Student: The target is a secreted protein from Streptomycetaceae, possibly just one domain of it: MKLRSTLGACLGALTLVLSMTGSAQAAEGYFHYKYVDGWGQEQVVTLHDPQSGHCINLYAVGDDDGVPGYGPHNQTDTPVTVYLGANCEGASWRLKANGNPAKDTLELRSVRFGDPVG

The starting binder is a nanobody, numbered sequentially along its chain: DVQLQASGGGSVQAGGSLRLSCVASQNISSFFFMGWYRQVPGSQRERVALIAGNKRFYAGSVEGRFTISRDNAKNSIYLQMNNLKPEDSAVYYCRAKDSGDYWGQGTQVTVSS

Here is the predicted structure of the unmutated complex.
């Protein structure tokens, strides 16, 4: 999987040039995290083939005031860094590709797959 | 329409304890989310502790020292604060949510070294 959002945003002109970039890859597989919904129930959210190299804010947990995400599980082929804050800010932890589920004490609001390792 | 009244703040020496209370004007058993937040003048309000469903979440800076709890019979939530440090000094606000989002007026905590 490659640049999906960049192509969608470049309508109408040579804006493809403006949105450019190197290649972005997807982290193949599934990334899961938990949150508590508005009825007090634990829910699992799954991201399929998330884009690597970009900060992803986890849509179920919002920015800052409410319940965080927790207990992430990286079942993708790509390492991920999970961040306590939105916008890949704050304390962070690295989870390896195809690792075990993290403990529920690991909170997150955003993630970035991959890394300048390659 | 829901009123939250926070109390229990005060001055204490470092290493001491305080217990904050927040009493609601209505039955709190339906709130899916209750929490304590704090703010130092000039800074953004920050999350201290939350109860959501059967899960409790704590800021890293208070982990192991603070405990949030609720008592539905008394329409109250509490924050037990042990081993207080000067950096815990702030105004503490309680918050509760169902379909609405309700905030208390705050209670001052001052920890002196």
């Amino acid at each position: 999987m490659k640049l999906r959002s960049t192509l969608g945003a470049c309508l109408g002109a040579l804006t493809l040039v403006l949105s450019m970039t190197g290649s972005a890859q997807a982290a193949e597989g599934y990334f899961h995290y938990k949150y508590v919904d508005g009825w007090g129930q634990e829910q699992v959210v799954t991201l399929h083939d998330p884009q690597s190299g970009h900060c992803i804010n986890l849509y179920a947990v919002g920015d800052d005031d409410g319940v965080p995400g927790y207990g992430p599980h990286n079942q993708t082929d790509t390492p991920v860094t999970v961040y306590l804050g939105a916008n890949c800010e704050g304390a962070s932890w690295r989870l390896k590709a195809n690792g075990n589920p993290a403990k529920d004490t690991l909170e997150l609001r955003s993630v970035r797959f991959g890394d300048p390792v390659g | 329409d829901v009123q939250l009244q926070a109390s229990g703040g005060g001055s204490v020496q470092a290493g001491g304890s305080l217990r904050l209370s927040c009493v609601a004007s209505q039955n709190i058993s339906s709130f899916f989310f209750m929490g304590w937040y704090r703010q130092v003048p000039g800074s953004q309000r920050e999350r201290v502790a939350l109860i959501a469903g059967n899960k409790r979440f704590y800021a890293g800076s208070v982990e192991g020292r603070f405990t949030i709890s609720r008592d539905n019979a008394k329409n109250s939530i509490y924050l037990q604060m042990n081993n207080l440090k000067p950096e815990d000094s702030a105004v503490y606000y309680c918050r509760a949510k169902d379909s609405g989002d309700y905030w208390g007026q705050g209670t001052q905590v001052t920890v002196s070294s």

Where do they meet?

Tutor: The target offers strand residues V36, D37, G40, E42, E107 and R109, and loop residues G38, D65 to P68, Y70 and D104. The binder uses its CDR loops and framework: its Y37 hydrogen-bonds to the backbone of target D65, and its R47 forms a salt bridge with target E107. All structures and outcomes here are predictions, with no measured affinity behind them.

Student: Changes are always in the binder, and the residues they touch are the target's. The first step is Y58Q in CDR2, where the tyrosine only grazes E107. What happens?

Tutor: Predicted binding is much weaker, with no reliable pose. So marginal a contact does not explain the loss. The starting design remains the current lead.

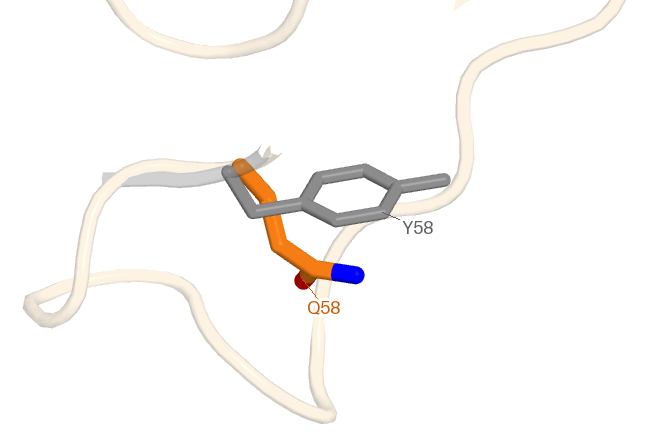
Y58Q overlaid on the earlier pose, with the old side chain gray, the new one orange, and no target residue (blue in other close-ups) near enough to draw. These views use one predicted model apiece and draw its polar contacts as dashes; a bond that most other predictions lack is treated as absent in the text.

Student: What about F33H/A52R/F57I/Y58L? F33 in CDR1 rests on G66 and V67. In CDR2, A52 touches V36 and V67, F57 lies against V67, P68, Y70 and E107, and Y58 brushes E107.

Tutor: Predicted affinity is far lower, and the binder finds no convincing placement. Arginine may crowd the valines, and isoleucine may cover less surface than a ring, but the changes cannot be separated.

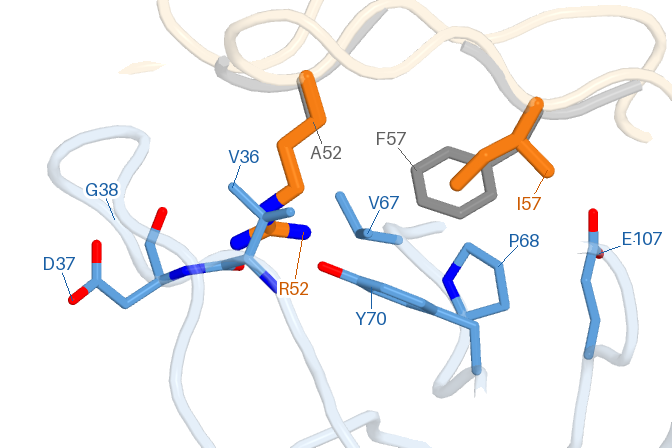
A52R and F57I overlaid on the earlier pose, near target V36, V67, P68 and Y70.

Student: Next is F32L/F33Y/Y58D/R95K. F32 in CDR1 sits against G38, F33 covers G66 and V67, Y58 skims E107, and R95 in CDR3 hydrogen-bonds to the D65 backbone.

Tutor: Predicted binding is improved, and this becomes the current lead. L32, Y33 and D58 keep the same partners, K95 forms a salt bridge with D65, and binder L50 now meets G66 and V67. A snugger fit on that loop may help, though no single change can take the credit.

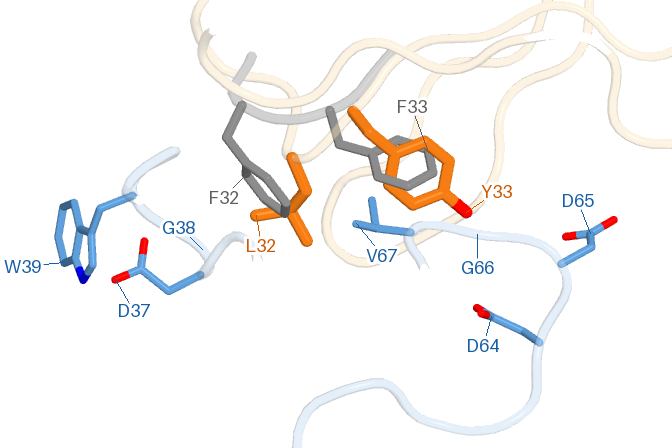
F33Y and F32L beside target G38, G66 and V67.

Student: From there, L32R/Y33Q/L50W/G53D? L32 touches G38, Y33 and CDR2's L50 share G66 and V67, and G53 lies just within reach of V36 and G40.

Tutor: The predicted effect is strongly negative, leaving no dependable pose. Losing the ring at 33 while enlarging 50 could spoil the fit around V67, although the new charges may also matter.

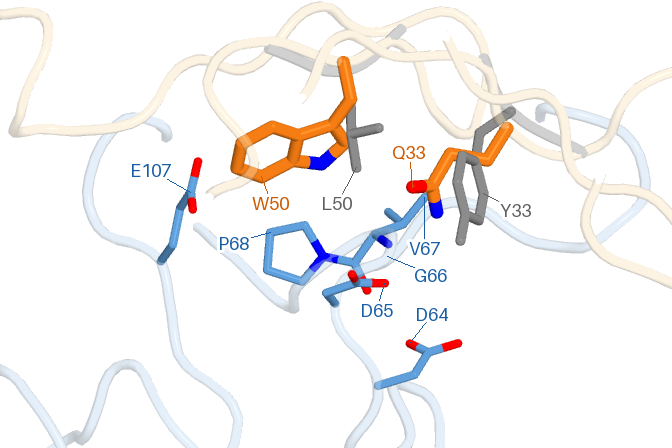
Y33Q and L50W overlaid on the earlier pose, near target G66 and V67.

Student: And K95R alone, replacing the lysine paired with D65?

Tutor: Predicted binding is essentially unchanged. Arginine bridges to both D64 and D65 without a clear benefit, so either positive side chain seems to suit this acidic loop. The current lead keeps K95.

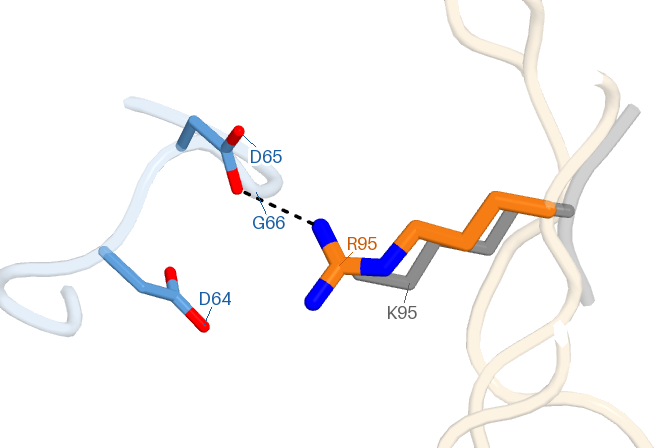
K95R beside target D64, D65 and G66.

Student: How does L32I/Y33R/G53A/K95T fare? The old residues touch G38, the G66–V67 pair, the edges of V36 and G40, and D65, respectively.

Tutor: Predicted affinity is much lower, and no pose can be trusted. Threonine cannot form the salt bridge, and arginine may be a poor cover for V67, but neither is tested alone.

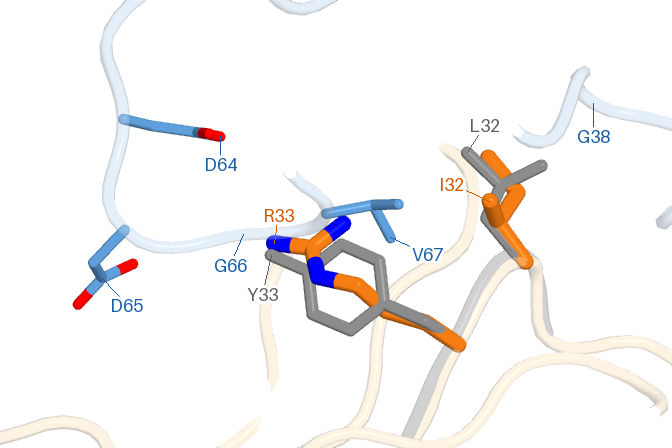
Y33R and L32I overlaid on the earlier pose, near target G38, G66 and V67.

Student: G53D/K55H/F57Y/D58E is all in CDR2. K55 leans on V36 and Y70 and pairs with D104. F57 spans V36, V67, P68, Y70 and E107, while G53 and D58 make only glancing contacts.

Tutor: Predicted binding is sharply reduced, with no settled placement. The loop turns more negative while facing D104 and E107, and mostly neutral histidine is a poor salt-bridge partner. Both could contribute.

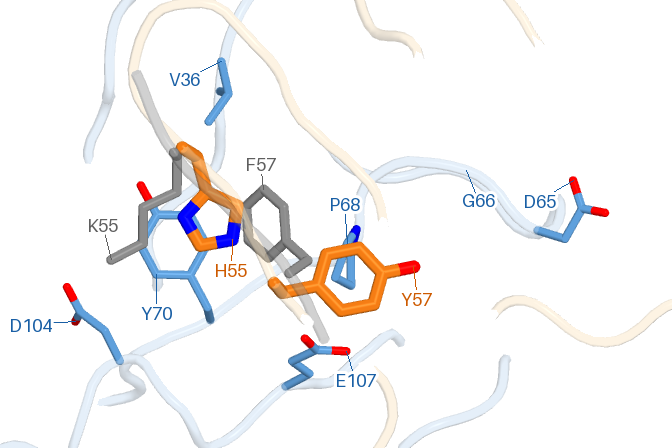
F57Y and K55H overlaid on the earlier pose, near target V36, Y70, D104 and E107.

Student: Then L32I/Y33K/N54G/D58G? L32 meets G38 and Y33 meets G66 and V67, while CDR2's N54 and D58 graze G40 and E107.

Tutor: The predicted effect is large and negative, and the pose is uncertain. Lysine lacks the ring's flat face, and the added glycines may loosen CDR2, so the cause stays open.

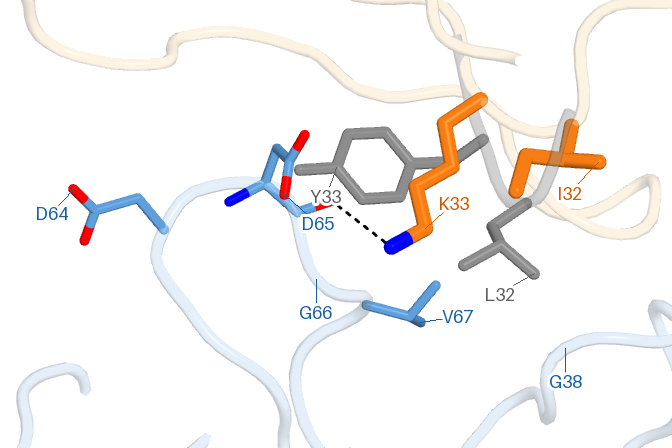
Y33K and L32I near target G38, G66 and V67.

Student: What does F57W do by itself, on the patch around V67, P68 and Y70?

Tutor: It makes predicted binding far weaker, with no credible pose. Tryptophan is still aromatic, so its greater bulk is the likely problem.

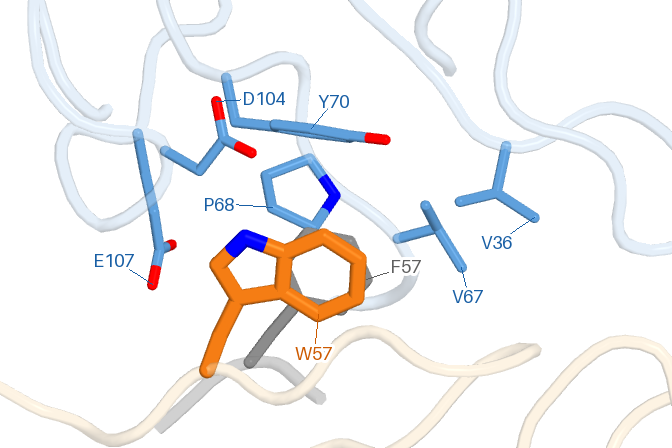
F57W near target V36, V67, P68, Y70 and E107.

Student: And L32Q, where leucine rests on G38?

Tutor: Predicted affinity is about the same, so L32 stays. Glutamine also rests on G38, suggesting that this contact need not be hydrophobic. Elsewhere, binder R47 comes close to the similarly charged target R109.

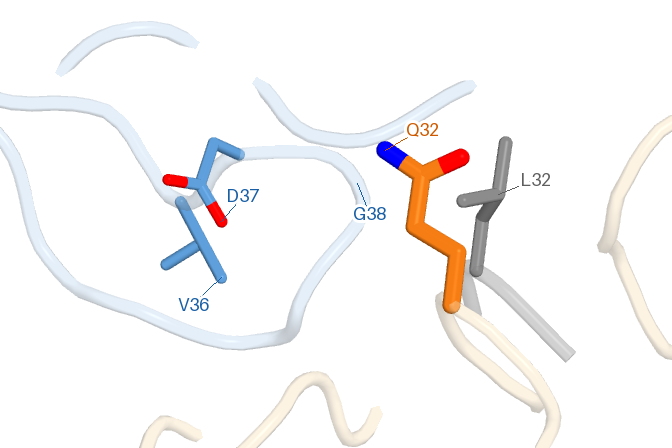
L32Q beside target V36, D37 and G38.

Student: What about D58N, where aspartate hardly reaches E107?

Tutor: Predicted affinity is higher, and N58 joins the current lead. It still only brushes E107. Removing a negative charge near that glutamate might help, but neutral glutamine fares badly here, so charge cannot be the whole explanation.

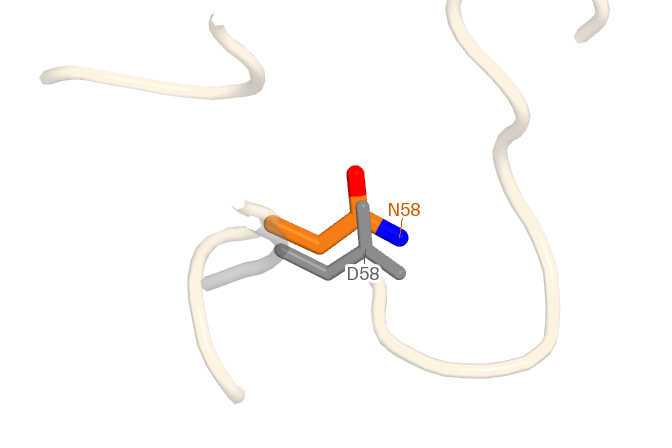
D58N, with no target residue near enough to draw.

Student: Now L32Y, again replacing the leucine on G38?

Tutor: Predicted binding is greatly reduced. Tyrosine hydrogen-bonds to the V36 backbone and lies against D37 and G38, but the pose shifts. Accommodating this long side chain may cost more than the bond repays.

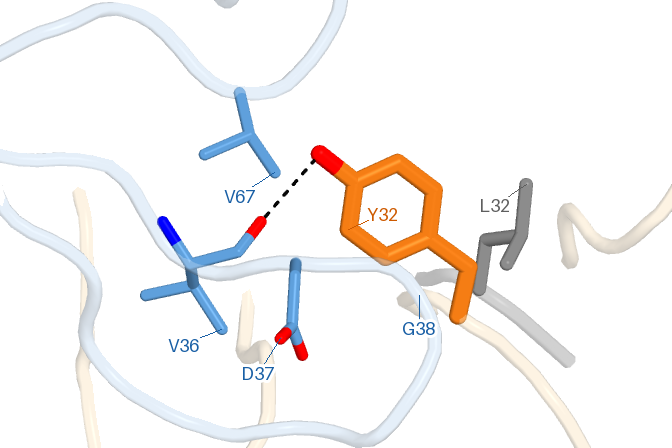
L32Y beside target V36, D37 and G38.

Student: How about F57M, at the ring covering V67, P68 and Y70?

Tutor: Predicted affinity is far lower, without a reliable placement. Methionine is hydrophobic but flexible, and probably cannot reproduce the ring's flat fit.

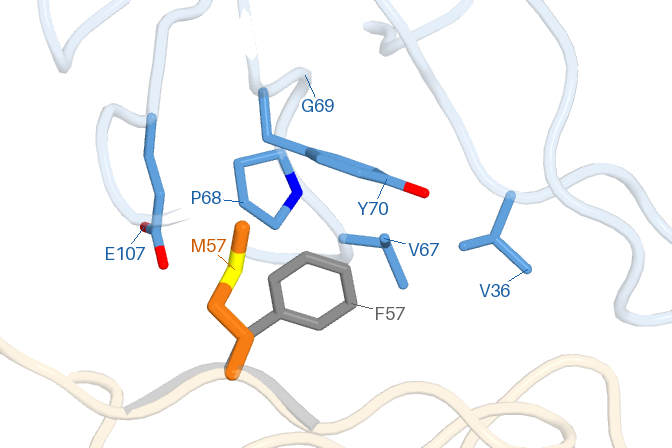
F57M overlaid on the earlier pose, near target V67, P68 and Y70.

Student: And Y33F, restoring the original residue over G66 and V67?

Tutor: The predicted effect is neutral, and Y33 stays. Phenylalanine covers the same residues, so the hydroxyl seems dispensable. With K95R also neutral, the earlier combined gain may owe more to position 32 or 58.

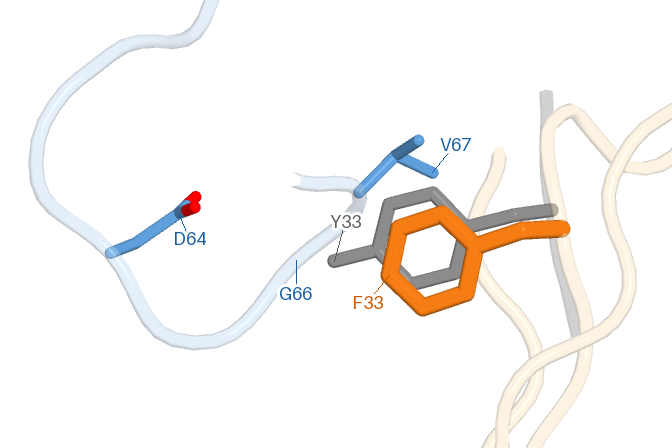
Y33F beside target G66 and V67.

Student: What happens with N58R, at the asparagine skimming E107?

Tutor: Predicted binding is much weaker, and no convincing pose emerges, despite the opposite charges. The contacts do not explain this; the position may influence the shape of CDR2.

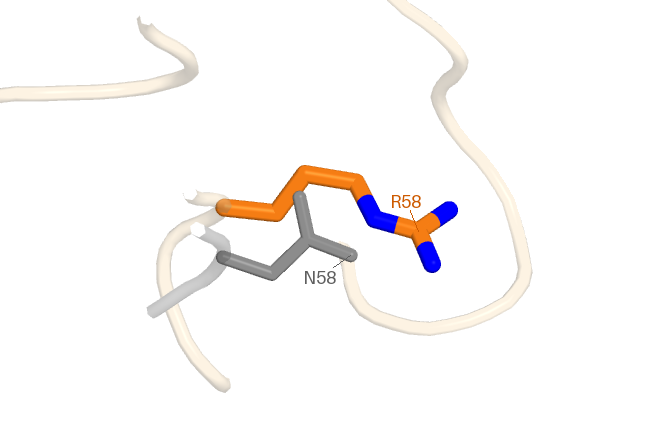
N58R, with no target residue near enough to draw.

Student: Take L32G/Y33I/N54S/K97N. L32 touches G38, Y33 covers G66 and V67, N54 grazes G40, and K97 in CDR3 grazes D64.

Tutor: The predicted effect is heavily negative. G32 only skims G38, W39 and G40, I33 keeps V67 but loses G66, and neither S54 nor N97 holds a steady contact. Together, the smaller side chains probably leave too little surface touching.

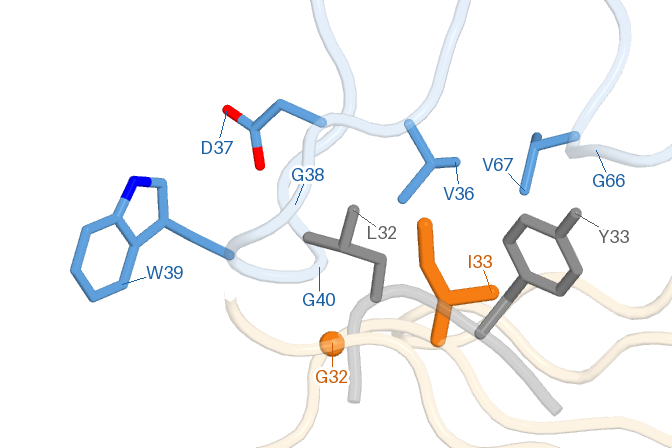
Y33I and L32G near target G38, W39, G40, G66 and V67.

Student: And F57V, replacing the ring that stretches from V36 to E107?

Tutor: Predicted binding is far weaker, with no trustworthy pose. Valine is probably too short to span the patch. Alongside tryptophan and methionine, it suggests that shape matters here beyond hydrophobicity.

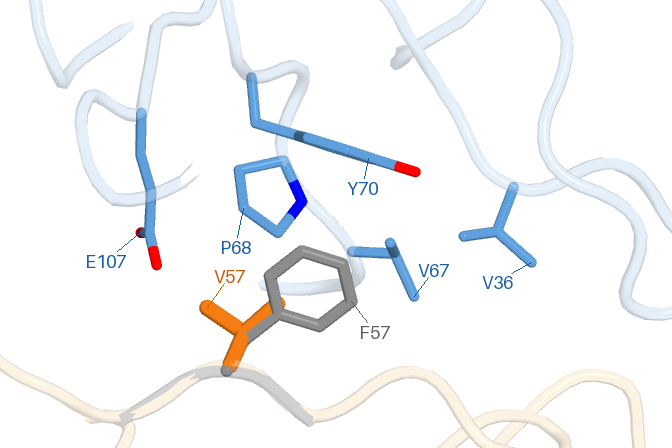
F57V overlaid on the earlier pose, near target V36, V67, P68, Y70 and E107.

Student: What about L32H, in place of the leucine against G38?

Tutor: Predicted binding is stronger, making this the current lead. Histidine lies against D37 and G38 and hydrogen-bonds to the backbone of V36 and D37, while binder F57 loses its contact with V36. This compact polar ring may reach the strand without the displacement seen with tyrosine.

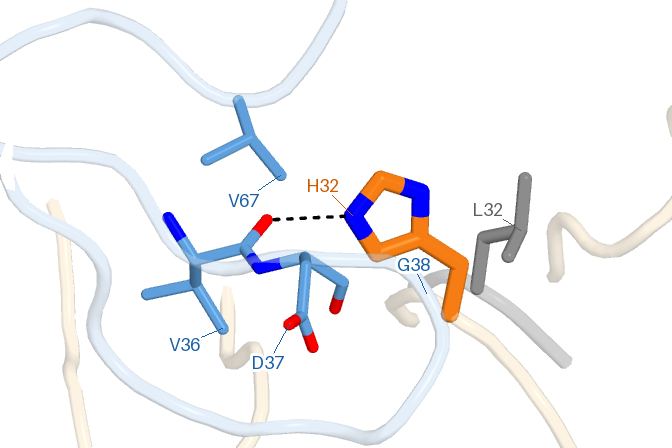
L32H beside target V36, D37 and G38.

Student: Which design comes out best overall?

Tutor: That one, carrying F32H/F33Y/Y58N/R95K. Its predicted affinity is much higher than the starting design's, and its modelled interface is moderately confident. Its sequence is: DVQLQASGGGSVQAGGSLRLSCVASQNISSFHYMGWYRQVPGSQRERVALIAGNKRFNAGSVEGRFTISRDNAKNSIYLQMNNLKPEDSAVYYCKAKDSGDYWGQGTQVTVSS

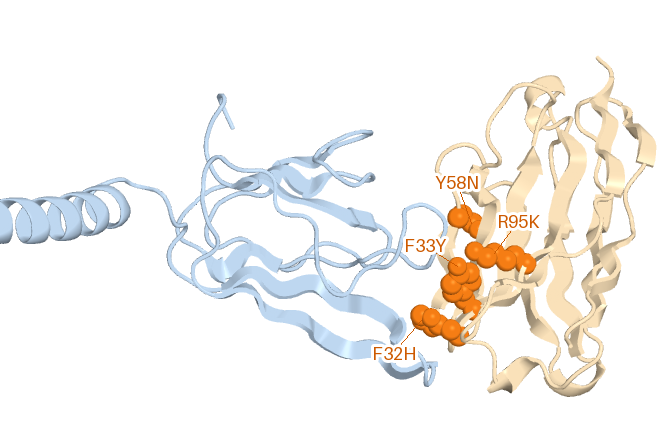
The whole final complex, with the target pale blue, the binder pale orange and the side chains that differ from the start as orange spheres.

Student: So what does this target want from a binder?

Tutor: The predictions favor phenylalanine at binder position 57, over target V67, P68 and Y70, and histidine at 32, bonding to the target's V36–D37 backbone. At 33, either tyrosine or phenylalanine covers target G66 and V67, alongside binder L50. Asparagine is favored at 58, for reasons the contacts leave unclear.

Around these, binder A52 rests on target V36, binder Y37 bonds to the backbone of target D65, and binder R47 and K55 pair with target E107 and D104, though none is tested alone. Lysine and arginine serve about equally at 95, but that salt bridge is not among the final design's main contacts.

The predictions argue against tryptophan, methionine or valine at 57, tyrosine at 32, and glutamine or arginine at 58. Removing the aromatic six-membered ring at 33 also looks risky, although that evidence comes only from combined changes.